# Editing a nanobody against a Pseudomonadaceae integrase

The starting design was a 113-residue nanobody that sat across a mostly helical face of an integrase from Pseudomonadaceae, touching it with all three CDR loops.

Target sequence: MLTRELNHKIHLYKSRGGKTSRKRAARRMLEFVEWCNCDAHQTGKKHVHKFFEAKEFAPSTARDYWYAIKMLWELMDRVGEPPKPERMKAYD

Starting nanobody: DVQLQASGGGSVQAGGSLRLSCVASQNISSFHFMGWYRQVPGSQRERVALIDDDDTEYAGSVEGRFTISRDNAKNSIYLQMNNLKPEDSAVYYCRAFLTRYYWGQGTQVTVSS

Predicted complex (target, then binder):
């Protein structure tokens, strides 16, 4: 679930540059928040670990979701990055 | 709360076409995205198509045959399904995200060989 403020920030993020990549990143942010089944501000490192464990993404897909979660955390004014999944490291 | 009303399902011979409609209870321009999902009994719902403004995305199994579109004036999205195959038989659901996601009720699509 999104607060009104975070929802507005995500809409602004999607509108900057008019890029398909930003729309798809925003969709992945929202899929992560939905999977966590809580307010977005309550998501943490444990949610990120469990999400990637449950999803078993291919390495390139895992990178896309990790980037989306990183952007979500930046929109929430968080310091630091979400933990990187093992599958993403194999791709790099 | 958002209400989603899906319609347009039915029975058709393989190679045929159907058009699904989903009407939202409020202005769809405020949504992050909308889409179509389908479910065969005993399986999870799978994503078929998504639309976010002018950006569309399709499952590989339907690309080139299905087209998602929207009409903001009618608060609706559509799924044009061409060259239907028996494996397209499923209950089709419309889904939308505002600040959380909402599901419409399903509409049955049955494709006979």
């Amino acid at each position: 679930m999104l607060t009104r403020e975070l929802n507005h920030k995500i809409h602004l993020y999607k509108s900057r540059g008019g890029k398909t990549s930003r729309k798809r990143a925003a969709r992945r942010m929202l899929e992560f928040v939905e999977w966590c089944n809580c307010d977005a501000h309550q998501t943490g490192k444990k949610h990120v670990h469990k999400f990637f464990e449950a999803k078993e993404f291919a390495p390139s897909t895992a990178r896309d979701y990790w980037y989306a979660i990183k952007m979500l955390w930046e929109l929430m004014d968080r310091v630091g990055e979400p933990p990187k999944p093992e599958r993403m490291k194999a791709y790099d | 709360d958002v209400q989603l009303q899906a319609s347009g399902g039915g029975s058709v011979q393989a190679g045929g076409s159907l058009r699904l409609s989903c009407v939202a209870s409020q202005n769809i321009s405020s949504f992050h995205f909308m889409g179509w999902y389908r479910q065969v009994p005993g399986s999870q719902r799978e994503r078929v198509a998504l639309i976010d403004d002018d950006d569309t995305e399709y499952a590989g199994s339907v690309e080139g045959r299905f087209t998602i579109s929207r009409d903001n004036a009618k608060n609706s999205i559509y799924l044009q399904m061409n060259n239907l195959k028996p494996e397209d038989s499923a209950v089709y659901y419309c889904r939308a995200f505002l600040t959380r996601y909402y599901w419409g009720q399903g509409t049955q699509v049955t494709v006979s060989s």

Residues are numbered sequentially along each chain, not by an antibody scheme. All structures and outcomes here came from computer prediction, and none was measured at the bench.

The binder's acidic CDR2 lay against a basic patch, with D52, D53, D54, D55 and E57 forming salt bridges to the target's K14, K23, R24 and R27. In CDR1, H32 hydrogen-bonded to target N7, H11 and K14, while F33 rested against target R27 and L30. CDR3 reached the target's L2, N7, L30 and E34, and framework residue R47 paired with target E31.

## D54W

Replacing D54 in CDR2 with tryptophan was predicted to make binding worse. The aspartate had formed a salt bridge with target K23, which a bulky, neutral indole cannot do. The mutant could not be placed reliably on the target, so the lost charge pair was a plausible cause but an unconfirmed one.

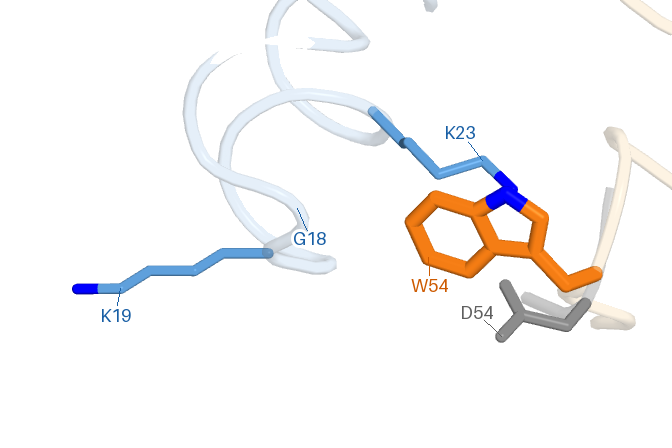
D54W near target G18, K19 and K23, with the old side chain in gray, the new one in orange and target residues in blue. Throughout, dashed lines are the polar contacts of just the one model drawn; the description keeps to bonds found in a majority of the models.

## D55S

Next door, D55S was also expected to hurt. D55 had leaned on target T20 and paired with target R24, and serine is both shorter and uncharged. The mutant's binding geometry was uncertain, leaving no new contacts to interpret.

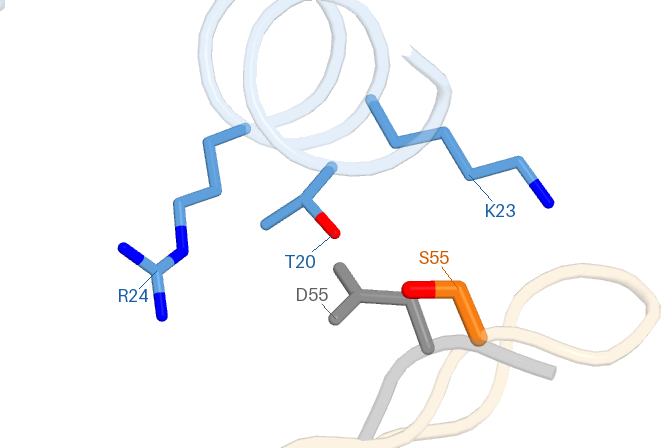
The D55S edit beside target T20, K23 and R24.

## E57L

The E57L mutant was predicted to bind about as well as the starting design and was not kept. This CDR2 glutamate had bridged target R24 and R27, whereas leucine only grazed R27. Those salt bridges were apparently dispensable, perhaps because the neighboring aspartates still supplied enough negative charge.

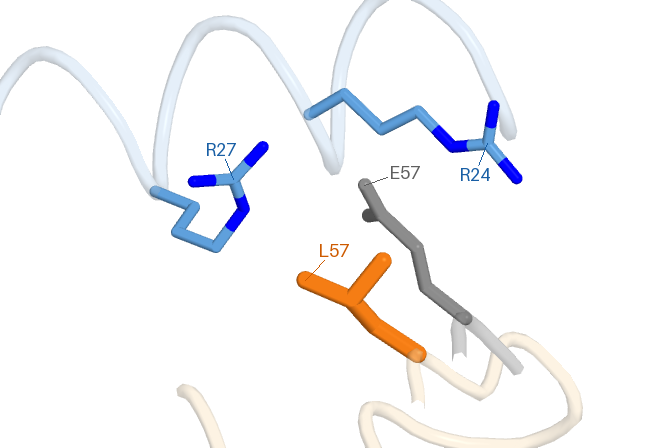
E57L with the target's R24 and R27.

## Y101F

In CDR3, Y101F made no appreciable difference to predicted binding and was set aside. Tyrosine had rested against target E34, and phenylalanine touched both E31 and E34 on that helix. The tyrosine hydroxyl therefore seemed to contribute little.

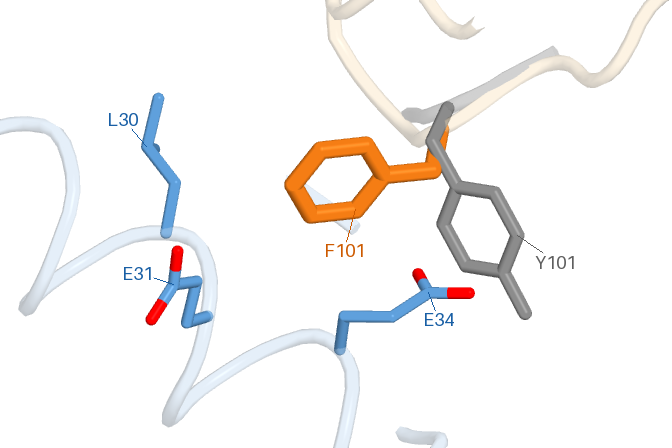
Y101F alongside target L30, E31 and E34.

## D52W

With tryptophan in place of D52, the nanobody was predicted to bind far worse. This CDR2 aspartate had made a salt bridge to target K14 while lying against target K23. No dependable arrangement emerged for the mutant. A small acid suits a site between two lysines, and either the lost charge or the added bulk could have been responsible.

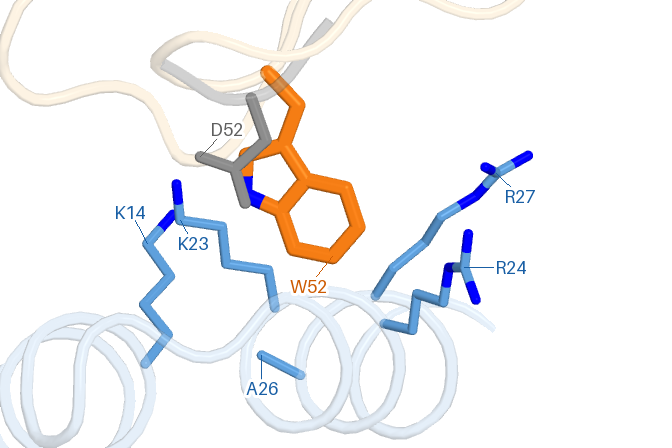
D52W among target K14, K23, R24, A26 and R27.

## D54L

The D54L edit was expected to hurt binding. Like tryptophan, leucine removed the carboxylate that had paired with target K23 and left the docking uncertain. Two hydrophobic residues of quite different size had now fared poorly here, which pointed to the missing charge more than to bulk.

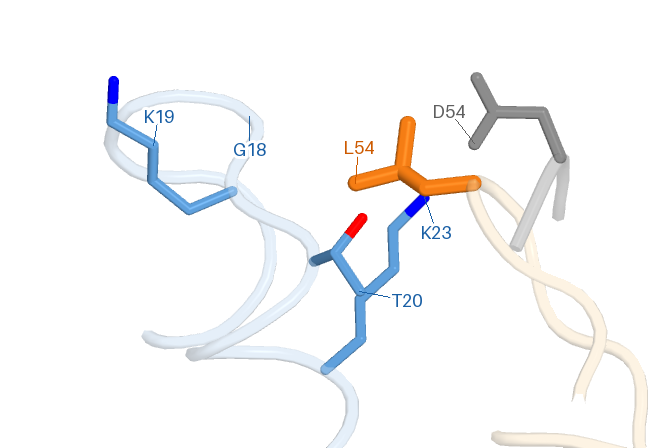
The D54L mutant laid onto the earlier design's pose, near target G18, K19, T20 and K23.

## F97Y

The F97Y mutant was predicted to bind better and became the working design. In CDR3, the phenylalanine had covered target L2 and L30, and tyrosine kept both hydrophobic contacts. The edit preserved the ring and added a hydroxyl, but the contacts at this stage did not explain the gain.

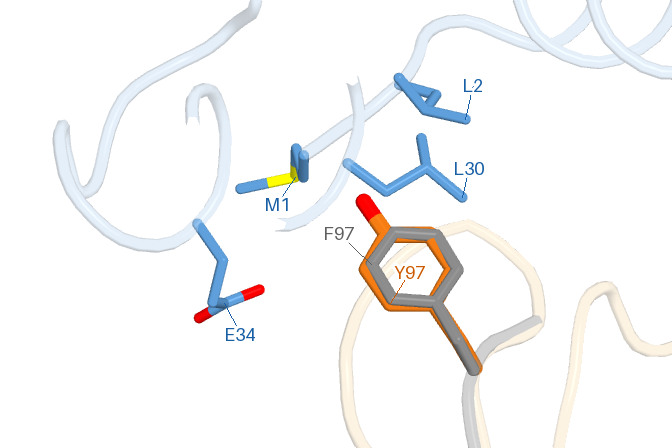
F97Y with target M1, L2, L30 and E34.

## D55S on the Y97 background

Repeated in the new working design, D55S was predicted to bind far worse. Serine gave up the contact with target T20 and the salt bridge to target R24, and merely brushed target K23. Elsewhere, binder D52 gained a backbone hydrogen bond to that lysine, while binder H32 lost its hydrogen bond to target H11. Removing this one acid seemed to disturb the fit as far away as CDR1.

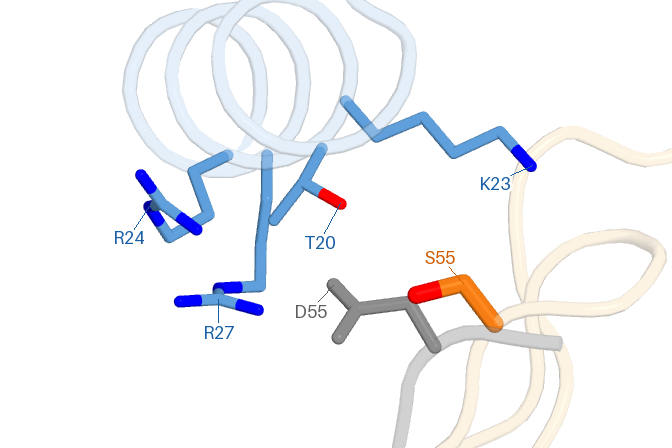
D55S near target T20, K23, R24 and R27.

## Y97E

Glutamate at position 97 was expected to hurt severely. The tyrosine ring had lain against target L2 and L30, and without it the complex could not be modelled with confidence. A carboxylate is a poor partner for two leucines, and repulsion from nearby target E34 may have added to the cost.

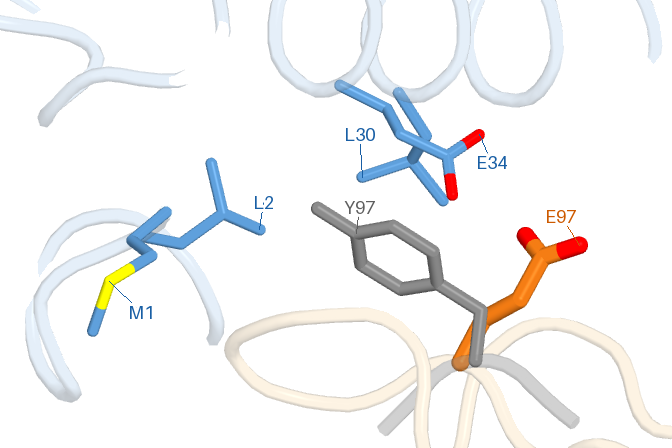
Y97E beside the target's M1, L2, L30 and E34.

## D52Y

Back in CDR2, the D52Y mutant was predicted to bind much worse. Tyrosine could not replace the salt bridge to target K14, and the nanobody's placement was again unreliable. Together with D52W, this suggested that a large neutral ring did not suit the space by target K14 and K23, even with a polar tip.

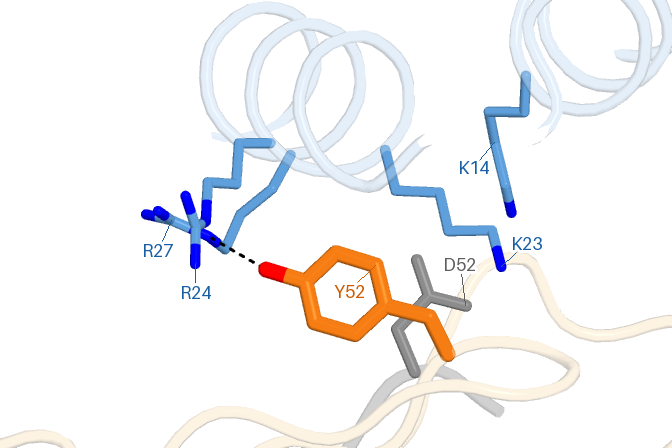
D52Y with target K14, K23, R24 and R27.

## Y101D

The Y101D edit was expected to help, and it joined F97Y in the working design. Aspartate stayed in contact with target E34, as tyrosine had, but now put two negative charges close together. That would ordinarily be unfavorable, so the local contacts offered no explanation for the improvement.

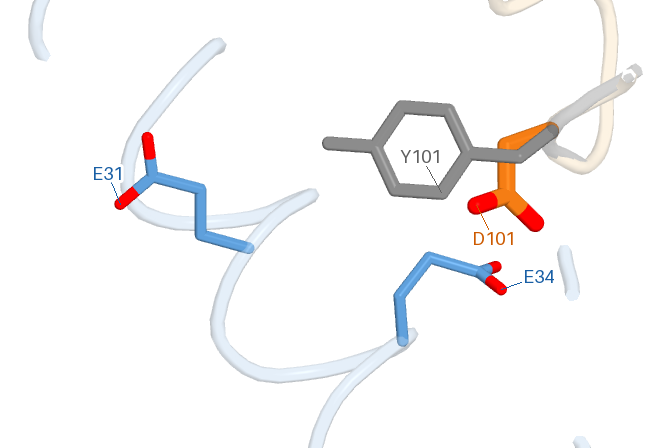
Y101D next to target E31 and E34.

## S30T

In CDR1, S30T left predicted binding essentially unchanged and was not adopted. In the working design, S30 made a backbone hydrogen bond to target H11, whereas threonine only skimmed that histidine. The bond appeared to matter little on its own.

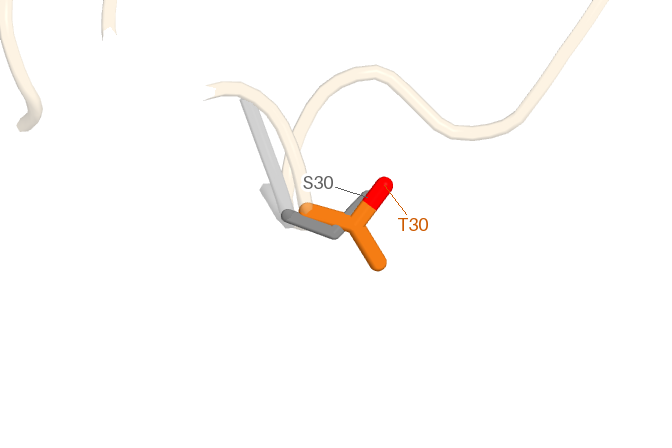
The S30T edit, with no target residue close enough to be drawn.

## S29D

The adjacent S29D edit was expected neither to help nor to hurt, and serine stayed. Neither residue made a lasting contact with the target. Extra negative charge seemed to offer nothing where it had no partner.

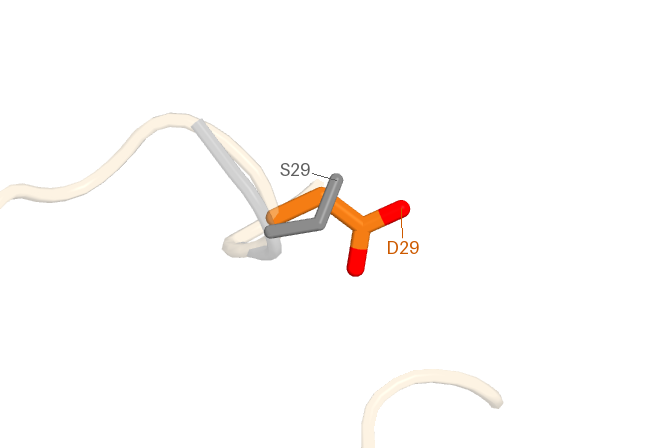
The S29D edit, with no target residue within drawing range.

## R95Y

Changing CDR3 residue R95 to tyrosine gave a mutant that was predicted to bind better, and the edit was carried forward. R95 had begun with a salt bridge to target E34 but by now hardly reached it, and tyrosine made no steady target contact.

The differences lay elsewhere. Binder D55 gained a salt bridge to target R27, binder E57 gained one to target R28, and binder R47 no longer sat close to the like charge of target R27. The benefit may have been indirect, through a small shift in seating or less positive charge facing a basic target.

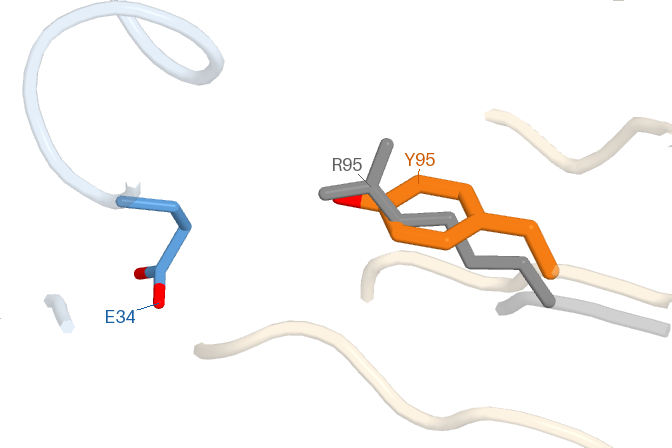
R95Y shown with target E34.

## L50Y

The L50Y mutant was predicted to bind far worse than the working design. This CDR2 leucine had packed against target R27, an arginine also engaged by binder F33, D55 and E57. A larger ring may have crowded that cluster, although the mutant's structure was too uncertain to show it.

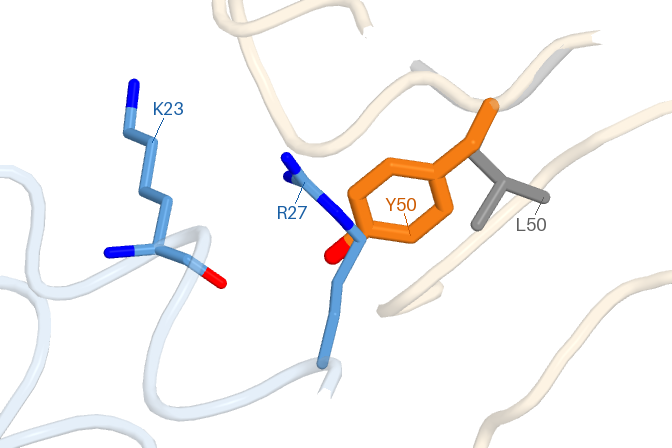
The L50Y mutant superimposed on the earlier design's pose, with target K23 and R27.

## Y97I

Isoleucine at position 97 was expected to hurt a great deal. By this point, Y97 lay against target L2, L30 and E34 and also hydrogen-bonded to E34. Isoleucine retained only the L30 contact. In CDR1, S30 lost its backbone hydrogen bond to target H11, and H32 lost a hydrogen bond to target K14. Hydrophobicity alone seemed insufficient without the reach of an aromatic ring.

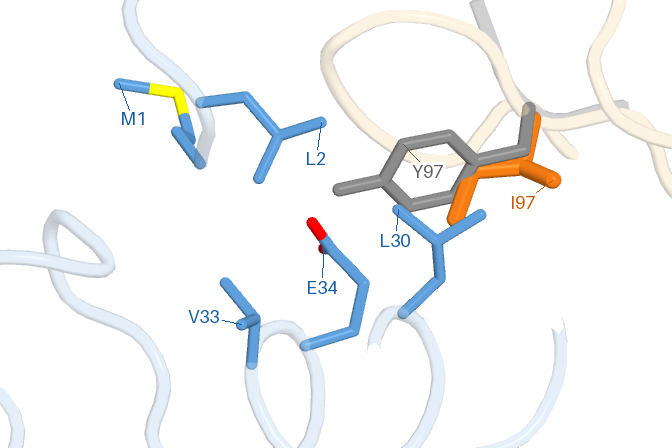
Y97I among target M1, L2, L30, V33 and E34.

## F97Y, Y101D and R95Y together

The best design carried F97Y, Y101D and R95Y. It was predicted to bind far better than the starting nanobody, and its interface was modelled with confidence.

Final nanobody: DVQLQASGGGSVQAGGSLRLSCVASQNISSFHFMGWYRQVPGSQRERVALIDDDDTEYAGSVEGRFTISRDNAKNSIYLQMNNLKPEDSAVYYCYAYLTRDYWGQGTQVTVSS

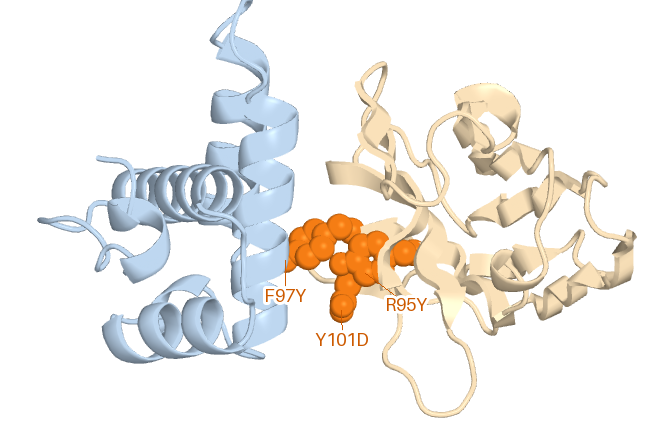
The whole final complex, with the target in pale blue, the binder in pale orange and the side chains that differ from the start as orange spheres.

## What this target wants from a binder

The predictions favored an acidic CDR2 facing the target's lysines and arginines. Binder D52 paired with target K14, D54 with target K23, and D55 with target R24 and eventually R27. Every replacement tried at these three positions was expected to hurt, whereas E57 tolerated leucine, so salt bridges were not all equally valuable. Binder L50, against target R27, was preferred to the larger tyrosine.

In CDR3, the predictions favored an aromatic residue at 97 over target L2 and L30. Tyrosine was the best of those tried, and in the final design it also hydrogen-bonded to target E34. Aspartate at 101 and tyrosine at 95 were favored too, although their direct contacts did not show why. Binder H32, F33, R47, D53 and T99 contacted the target in both the first and final designs, but they were never edited and their importance remained untested.

The edits to avoid, by these predictions, were neutral replacements for the aspartates at 52, 54 and 55, large rings at 50 or 52, and an acidic or branched aliphatic side chain in place of the ring at 97.